Client: What surface does my binder cover? The target is a histidine kinase-like protein from Geodermatophilaceae, possibly a single domain of it.

Target sequence: MRDEIWSHRSAPAACAADVLWQCAPATASELTDSRARLRERLADGGPAAPGEERLDLLMLAYEELGSNALRHGLPPVEITVTLSCGTWVLDVSDGAPGREPTPAVDRDPAAGGLGLHLVARLAAAHGWDSHDGRKHVWACIDAVPDGD

Starting minibinder: MTLEEEKAELKLILYMQAYLEQAYENFVNSGDPGNIDMIEYFKEVFRVLDREAKKQEKKVKEQQ

Co-folded model of the target and the binder:
């Protein structure tokens, strides 16, 4: 069976959702700094703070989706992290509505392709969609550790 | 998944680890090695792959 790298589909409809984070990085340096700040903010949540494994996965998705948009999309790049029913919904948008999808298997095999591949493999759900005049690439990551 | 499929997944993860190690070396040698936030990112990805490799090794071992 095929590996579906990044499907054209809308993010799942959320139950009650709160926006935890919004930013519009203009450069790779701003992206990476914003990622580190978000990690710091989420780690400060006390006893309810997500574990290192969940944070690492969100950081991977954040950096990889954000860098993909900066390299291949049209500004402005906007990043939103929403908490919905114990799940982070990461949404990275750029100003390229109606353009053919390019987020999966980007033509930079040296670095960017690996990260997007990992996100697709490890996220609870993922995809891309065009709406509101923008292209959105999104991933869902469970914020609450699953008991195993 | 079959045992052979689980072994293939493990090989892919190990390949990704090797690739990331090379990417990190390239970053240190030619990038901005003083960028603390990017160094932290590499550490985050290394931890992700290490955890996945351990999980997948366990799956393969349990099916043998």
């Amino acid at each position: 069976m095929r590996d579906e790298i990044w499907s054209h589909r809308s993010a799942p409809a959320a139950c009650a959702a709160d926006v935890l984070w919004q930013c519009a990085p203009a450069t790779a340096s701003e992206l990476t700094d914003s990622r580190a700040r978000l990690r710091e903010r989420l780690a400060d949540g006390g006893p309810a703070a997500p574990g290192e494994e969940r944070l690492d996965l969100l950081m991977l998705a954040y950096e990889e989706l954000g860098s993909n948009a900066l390299r291949h999309g049209l500004p402005p790049v906007e990043i939103t992290v929403t908490l919905s029913c114990g799940t982070w919904v990461l949404d990275v948008s750029d100003g390229a509505p109606g353009r053919e999808p390019t987020p999966a298997v980007d033509r930079d095999p040296a670095a960017g392709g690996l990260g997007l591949h990992l996100v697709a493999r490890l996220a609870a759900a993922h995809g891309w969609d065009s709406h509101d005049g923008r292209k959105h690439v999104w991933a869902c990551i469970d914020a609450v550790p699953d008991g195993d | 998944m079959t045992l052979e499929e689980e072994k293939a997944e493990l090989k892919l993860i190990l390949y990704m680890q090797a690739y990331l190690e090379q990417a990190y070396e390239n970053f240190v040698n030619s990038g901005d090695p003083g960028n603390i936030d990017m160094i932290e990112y590499f550490k985050e990805v290394f931890r992700v792959l290490d955890r996945e490799a351990k999980k997948q090794e366990k799956k393969v071992k349990e099916q043998q």

Consultant: Its two helices cover a mostly helical surface. Helix 2 runs across charged target residues, including R35, R39, D56 and E64, while helix 1 lies by target L114, L118 and R121. The structures and binding effects here are all computed, and none is measured.

Client: The first trial combines E to K at position 9, D to L at position 37 and R to T at position 47. What do the originals touch?

Consultant: All three form salt bridges: E9 with target R121, D37 with target R37, and R47 with target E52 and D56. Predicted affinity falls sharply, and the variant cannot be placed reliably. Lost charge pairing is a plausible cause, though no single substitution can be blamed.

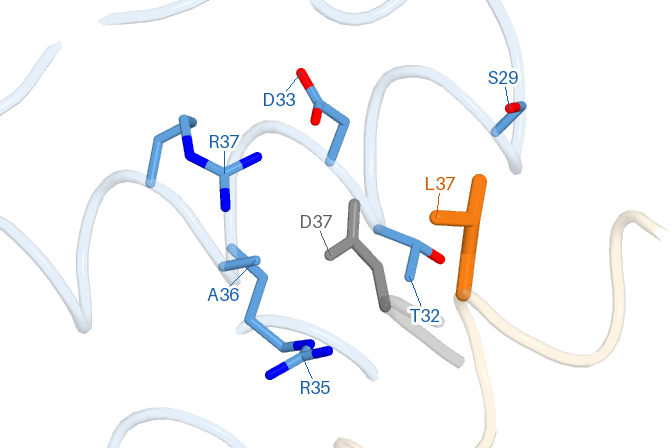
D to L at position 37, overlaid on the earlier pose near target T32, D33 and R37, with the old side chain gray, the new one orange and target residues blue. Only one of the repeated predictions is pictured each time, with dashes for its possible hydrogen bonds; the description keeps to bonds found in a majority of the models.

Client: What about I to L at position 13?

Consultant: I13 only grazes target R121. The substitution is predicted to impair binding. Leucine rests more fully against R121, so the contacts don't explain the loss.

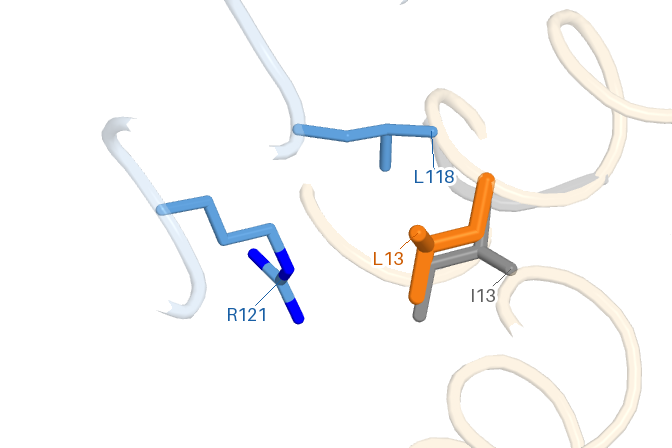
I to L at position 13, beside target L118 and R121.

Client: And Y to F at position 19?

Consultant: Y19, on helix 1, leans on target L114. The calculation strongly disfavors this one. The ring now meets target A110 instead. Only a hydroxyl is removed, which suggests a polar tip is useful beside this target loop.

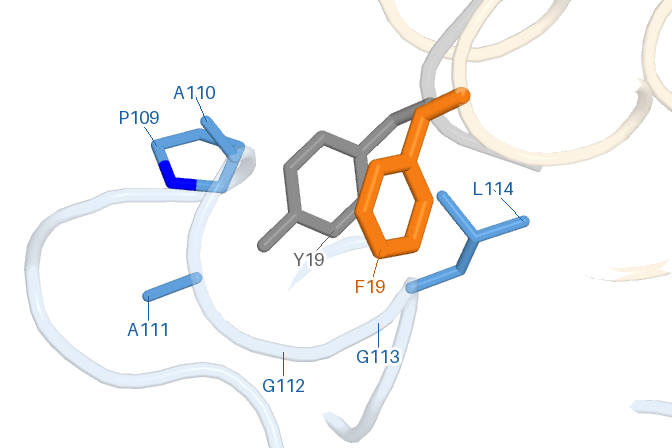
Y to F at position 19, with target P109 through L114.

Client: Suppose we make the same swap on helix 2, Y to F at position 41.

Consultant: Y41 nestles among target R35, L60, E63 and E64, and hydrogen-bonds to E64. Predicted affinity falls steeply. Phenylalanine keeps those neighbors but cannot form the hydrogen bond, which points to the hydroxyl as important.

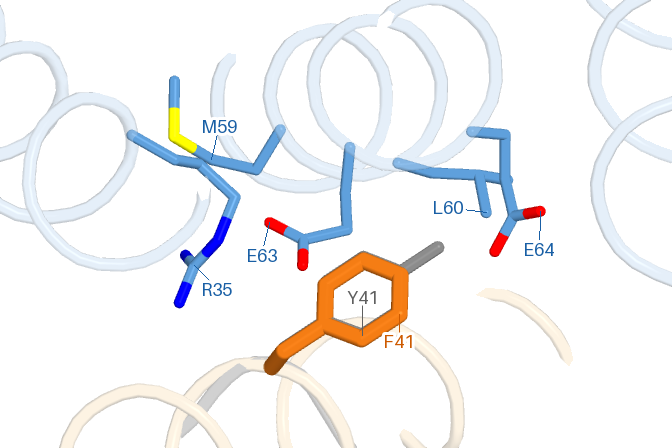
Y to F at position 41, among target R35, L60, E63 and E64.

Client: How does Y to L at position 41 compare?

Consultant: This removes both the ring lying against target L60 and the hydroxyl bonded to E64. It is heavily disfavored by the calculation, and no dependable binding mode emerges. Hydrophobic character alone appears insufficient here.

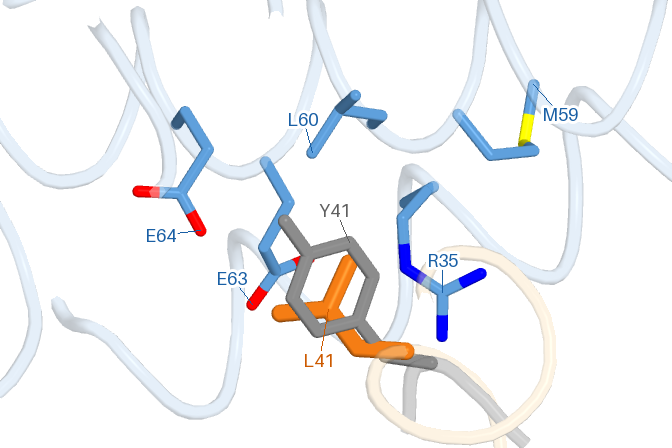
Y to L at position 41, overlaid on the earlier pose near target L60 and E64.

Client: What happens with R to Y at position 51?

Consultant: R51 forms salt bridges with target E52 and D56 and lies along E53. The change is predicted to impair binding severely, leaving the binder's placement uncertain. A neutral ring probably cannot replace a flexible positive side chain at this acidic patch.

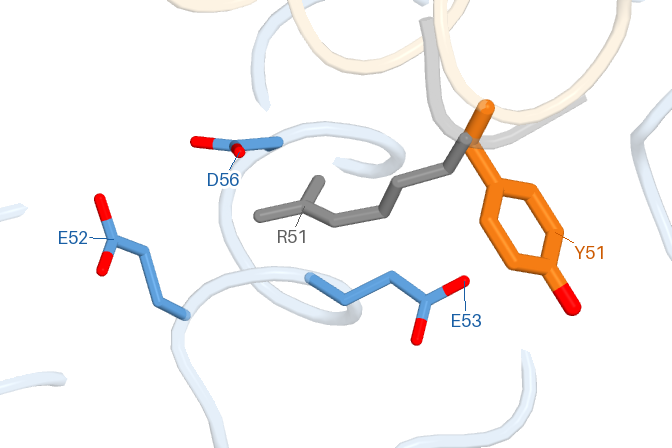
R to Y at position 51, by target E52, E53 and D56.

Client: Take E to Q at position 9.

Consultant: E9 pairs with target R121. Predicted affinity falls a long way, again without a trustworthy model of the complex. Glutamine is similar in size but neutral, so the negative charge seems to be what counts.

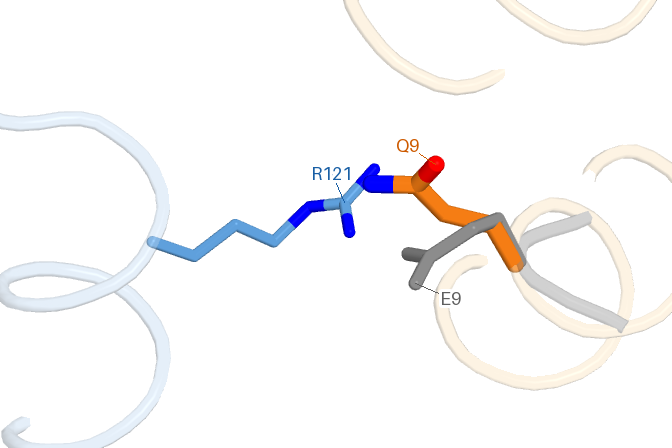
E to Q at position 9, overlaid on the earlier pose beside target R121.

Client: Now E to V at position 44, R to Y at position 47 and R to I at position 51, together.

Consultant: E44 bridges to target R35 and R39, and both arginines to target E52 and D56. The calculation strongly disfavors the set and settles on no convincing arrangement. Hydrophobic replacements presumably leave those target charges unpartnered, though their separate effects are unknown.

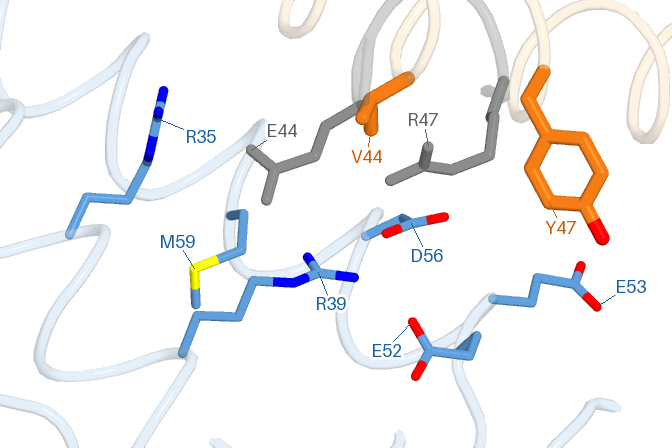
E to V at position 44 and R to Y at position 47, near target R35, R39, E52 and D56.

Client: What of M to Q at position 38?

Consultant: M38, early in helix 2, sits against target T32. This substitution is predicted to improve binding, and the variant replaces the start as the running best. Glutamine just brushes target T32 and E63. An amide may suit these polar surroundings better than methionine, but such light contacts leave that tentative.

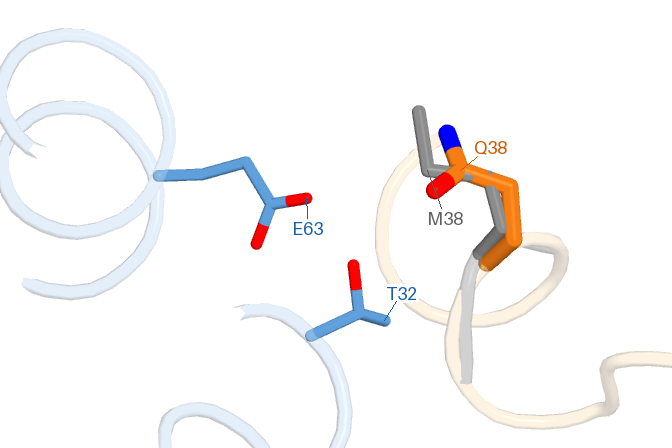
M to Q at position 38, with target T32 and E63.

Client: On that background, how about Y to R at position 19?

Consultant: Here Y19 touches target A110 and L114 and hydrogen-bonds to the A110 backbone. Predicted affinity is essentially unchanged, so the running best keeps tyrosine. Arginine lies against target P109 instead. That contact may compensate, and unlike phenylalanine, arginine has a polar end.

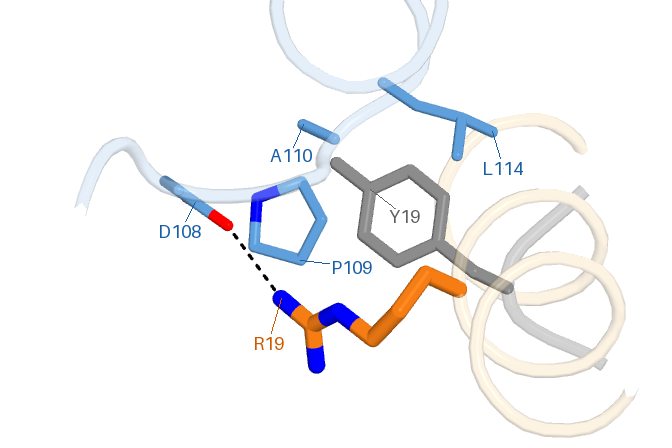
Y to R at position 19, near target P109, A110 and L114.

Client: And I to F at position 13, M to N at position 16 and Y to R at position 19 combined?

Consultant: I13 skims target R121, M16 contacts target L114 and H117, and Y19 holds the loop at target A110. Predicted affinity falls markedly. F13 and R19 make only glancing contacts, N16 keeps L114 but not H117, and binder R47 loses its salt bridge to target E52. A small polar residue at 16 may fit poorly against leucine, but this trial doesn't isolate it.

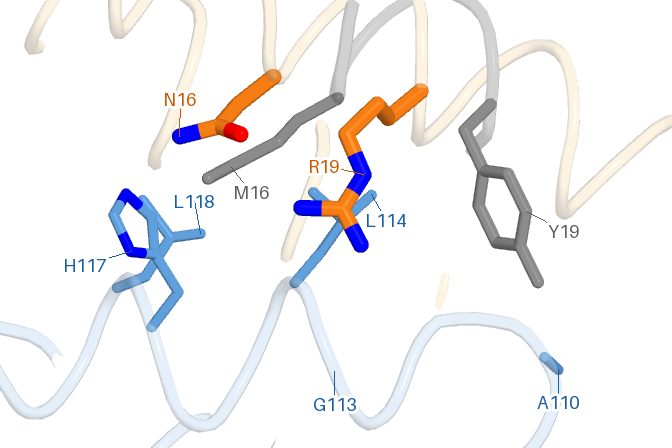
Y to R at position 19 and M to N at position 16, near target A110, L114 and H117.

Client: What does M to P at position 1 do?

Consultant: M1, at the binder's tip, has no lasting contact with the target. The calculation is indifferent, and the running best stands. Proline makes no stable contact either, as might be expected at a loose end, although binder E9 now lies closer against target R121.

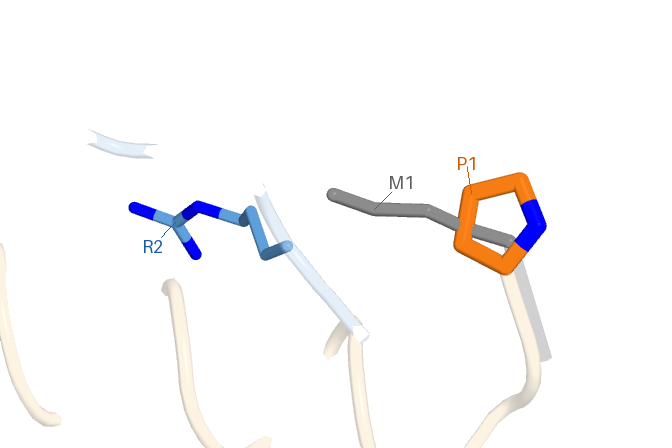
M to P at position 1, with target R2.

Client: How about M to V at position 16?

Consultant: M16 spans target L114 and H117. Valine is disfavored by the calculation. It retains L114 but loses H117, so reach probably matters here as well as hydrophobicity.

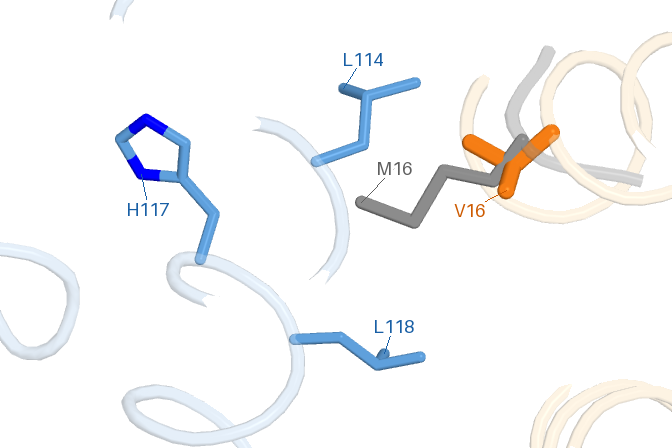
M to V at position 16, by target L114, H117 and L118.

Client: Consider I to F at position 13, D to N at position 37 and K to R at position 58.

Consultant: I13 is at the fringe of target R121, and K58 has no regular partner. D37 touches target T32 and A36 and bonds to the R35 backbone, but sits near the similarly charged target D33. Predicted affinity rises, making this the running best. N37 preserves those contacts and hydrogen-bonds to D33, as binder N35 now does too. F13 lightly meets target L118 and R121, while R58 stays unengaged. Trading repulsion for hydrogen bonding is a reasonable explanation, but the credit belongs to the set.

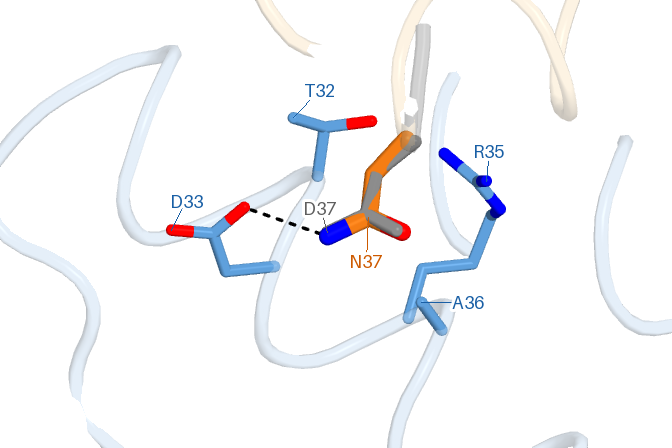
D to N at position 37, among target T32, D33, R35 and A36.

Client: From there, what about E to A at position 44?

Consultant: E44 forms salt bridges with target R35 and R39 and touches M59, despite lying near the acidic target D56. The substitution is predicted to impair binding greatly. Alanine contacts only D56, and binder Y15 and N35 lose hold of target P109 and D33, respectively. The salt bridges apparently outweigh any repulsion from D56.

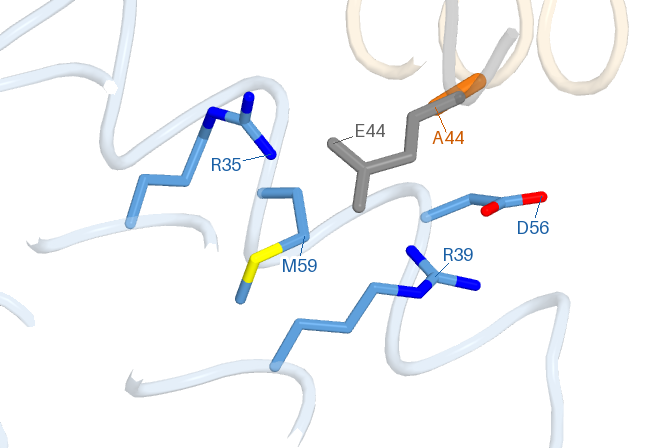
E to A at position 44, with target R35, R39, D56 and M59.

Client: And N to D at position 35?

Consultant: N35, in the loop between the binder's helices, hydrogen-bonds to target D33. Predicted affinity falls. Aspartate puts a negative charge beside D33, and binder Y19 slips off target P109. Repulsion between the acids is the likely cause.

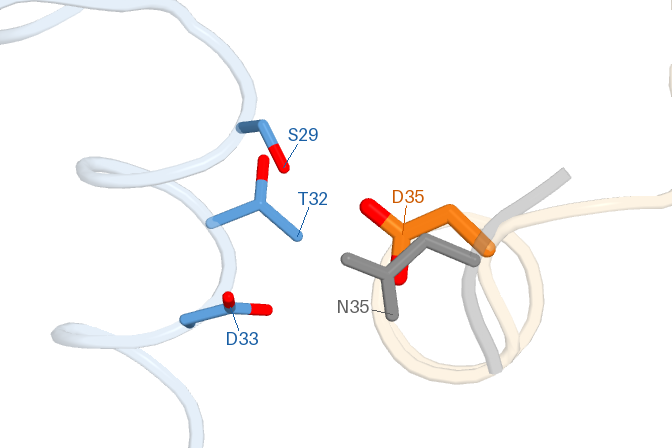
N to D at position 35, near target S29, T32 and D33.

Client: What about L to F at position 12, E to Q at position 40 and E to A at position 44?

Consultant: L12 makes no consistent contact, E40 grazes target R35, and E44 pairs with target R35 and R39. The combination is strongly disfavored by the calculation. F12 gains contact with target R121, Q40 has no steady partner, and A44 meets D56. Alanine at 44 causes a large predicted loss by itself, so it may account for this one; the other substitutions don't rescue it.

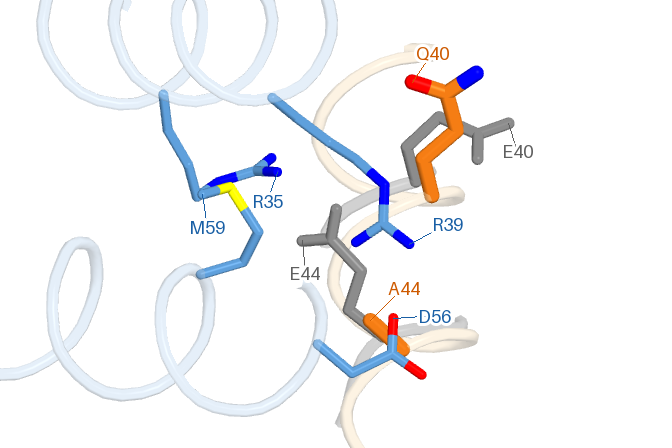
E to A at position 44 and E to Q at position 40, near target R35, R39 and D56.

Client: Which design comes out best overall?

Consultant: The one carrying M to Q at position 38, I to F at position 13, D to N at position 37 and K to R at position 58. It is predicted to bind better than the start, with a confidently modelled interface.

Final design: MTLEEEKAELKLFLYMQAYLEQAYENFVNSGDPGNINQIEYFKEVFRVLDREAKKQERKVKEQQ

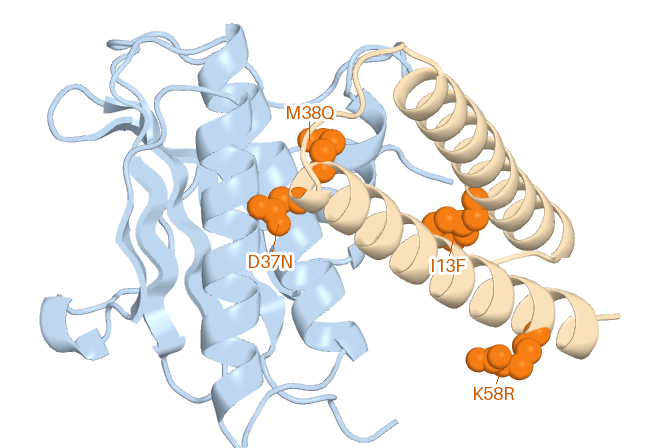
The final complex, with the target pale blue, the binder pale orange and side chains that differ from the start as orange spheres.

Client: So what does this target want from a binder?

Consultant: The predictions favor matched charges: glutamate at 9 for target R121, glutamate at 44 for target R35 and R39, and arginine at 51 for target E52 and D56. R47 shares that acidic patch, though it is never changed alone. Position 41 wants tyrosine, with its ring against target L60 and its hydroxyl bonded to E64. Position 16 prefers methionine's long hydrophobic side chain by target L114, and 19 accepts tyrosine or arginine. Near target T32 and D33, the calculation favors neutral amides at 35, 38 and, less certainly, 37. It argues against removing the charges at 9, 44 or 51, stripping the hydroxyl from Y19 or Y41, shortening M16, or adding an acid beside target D33.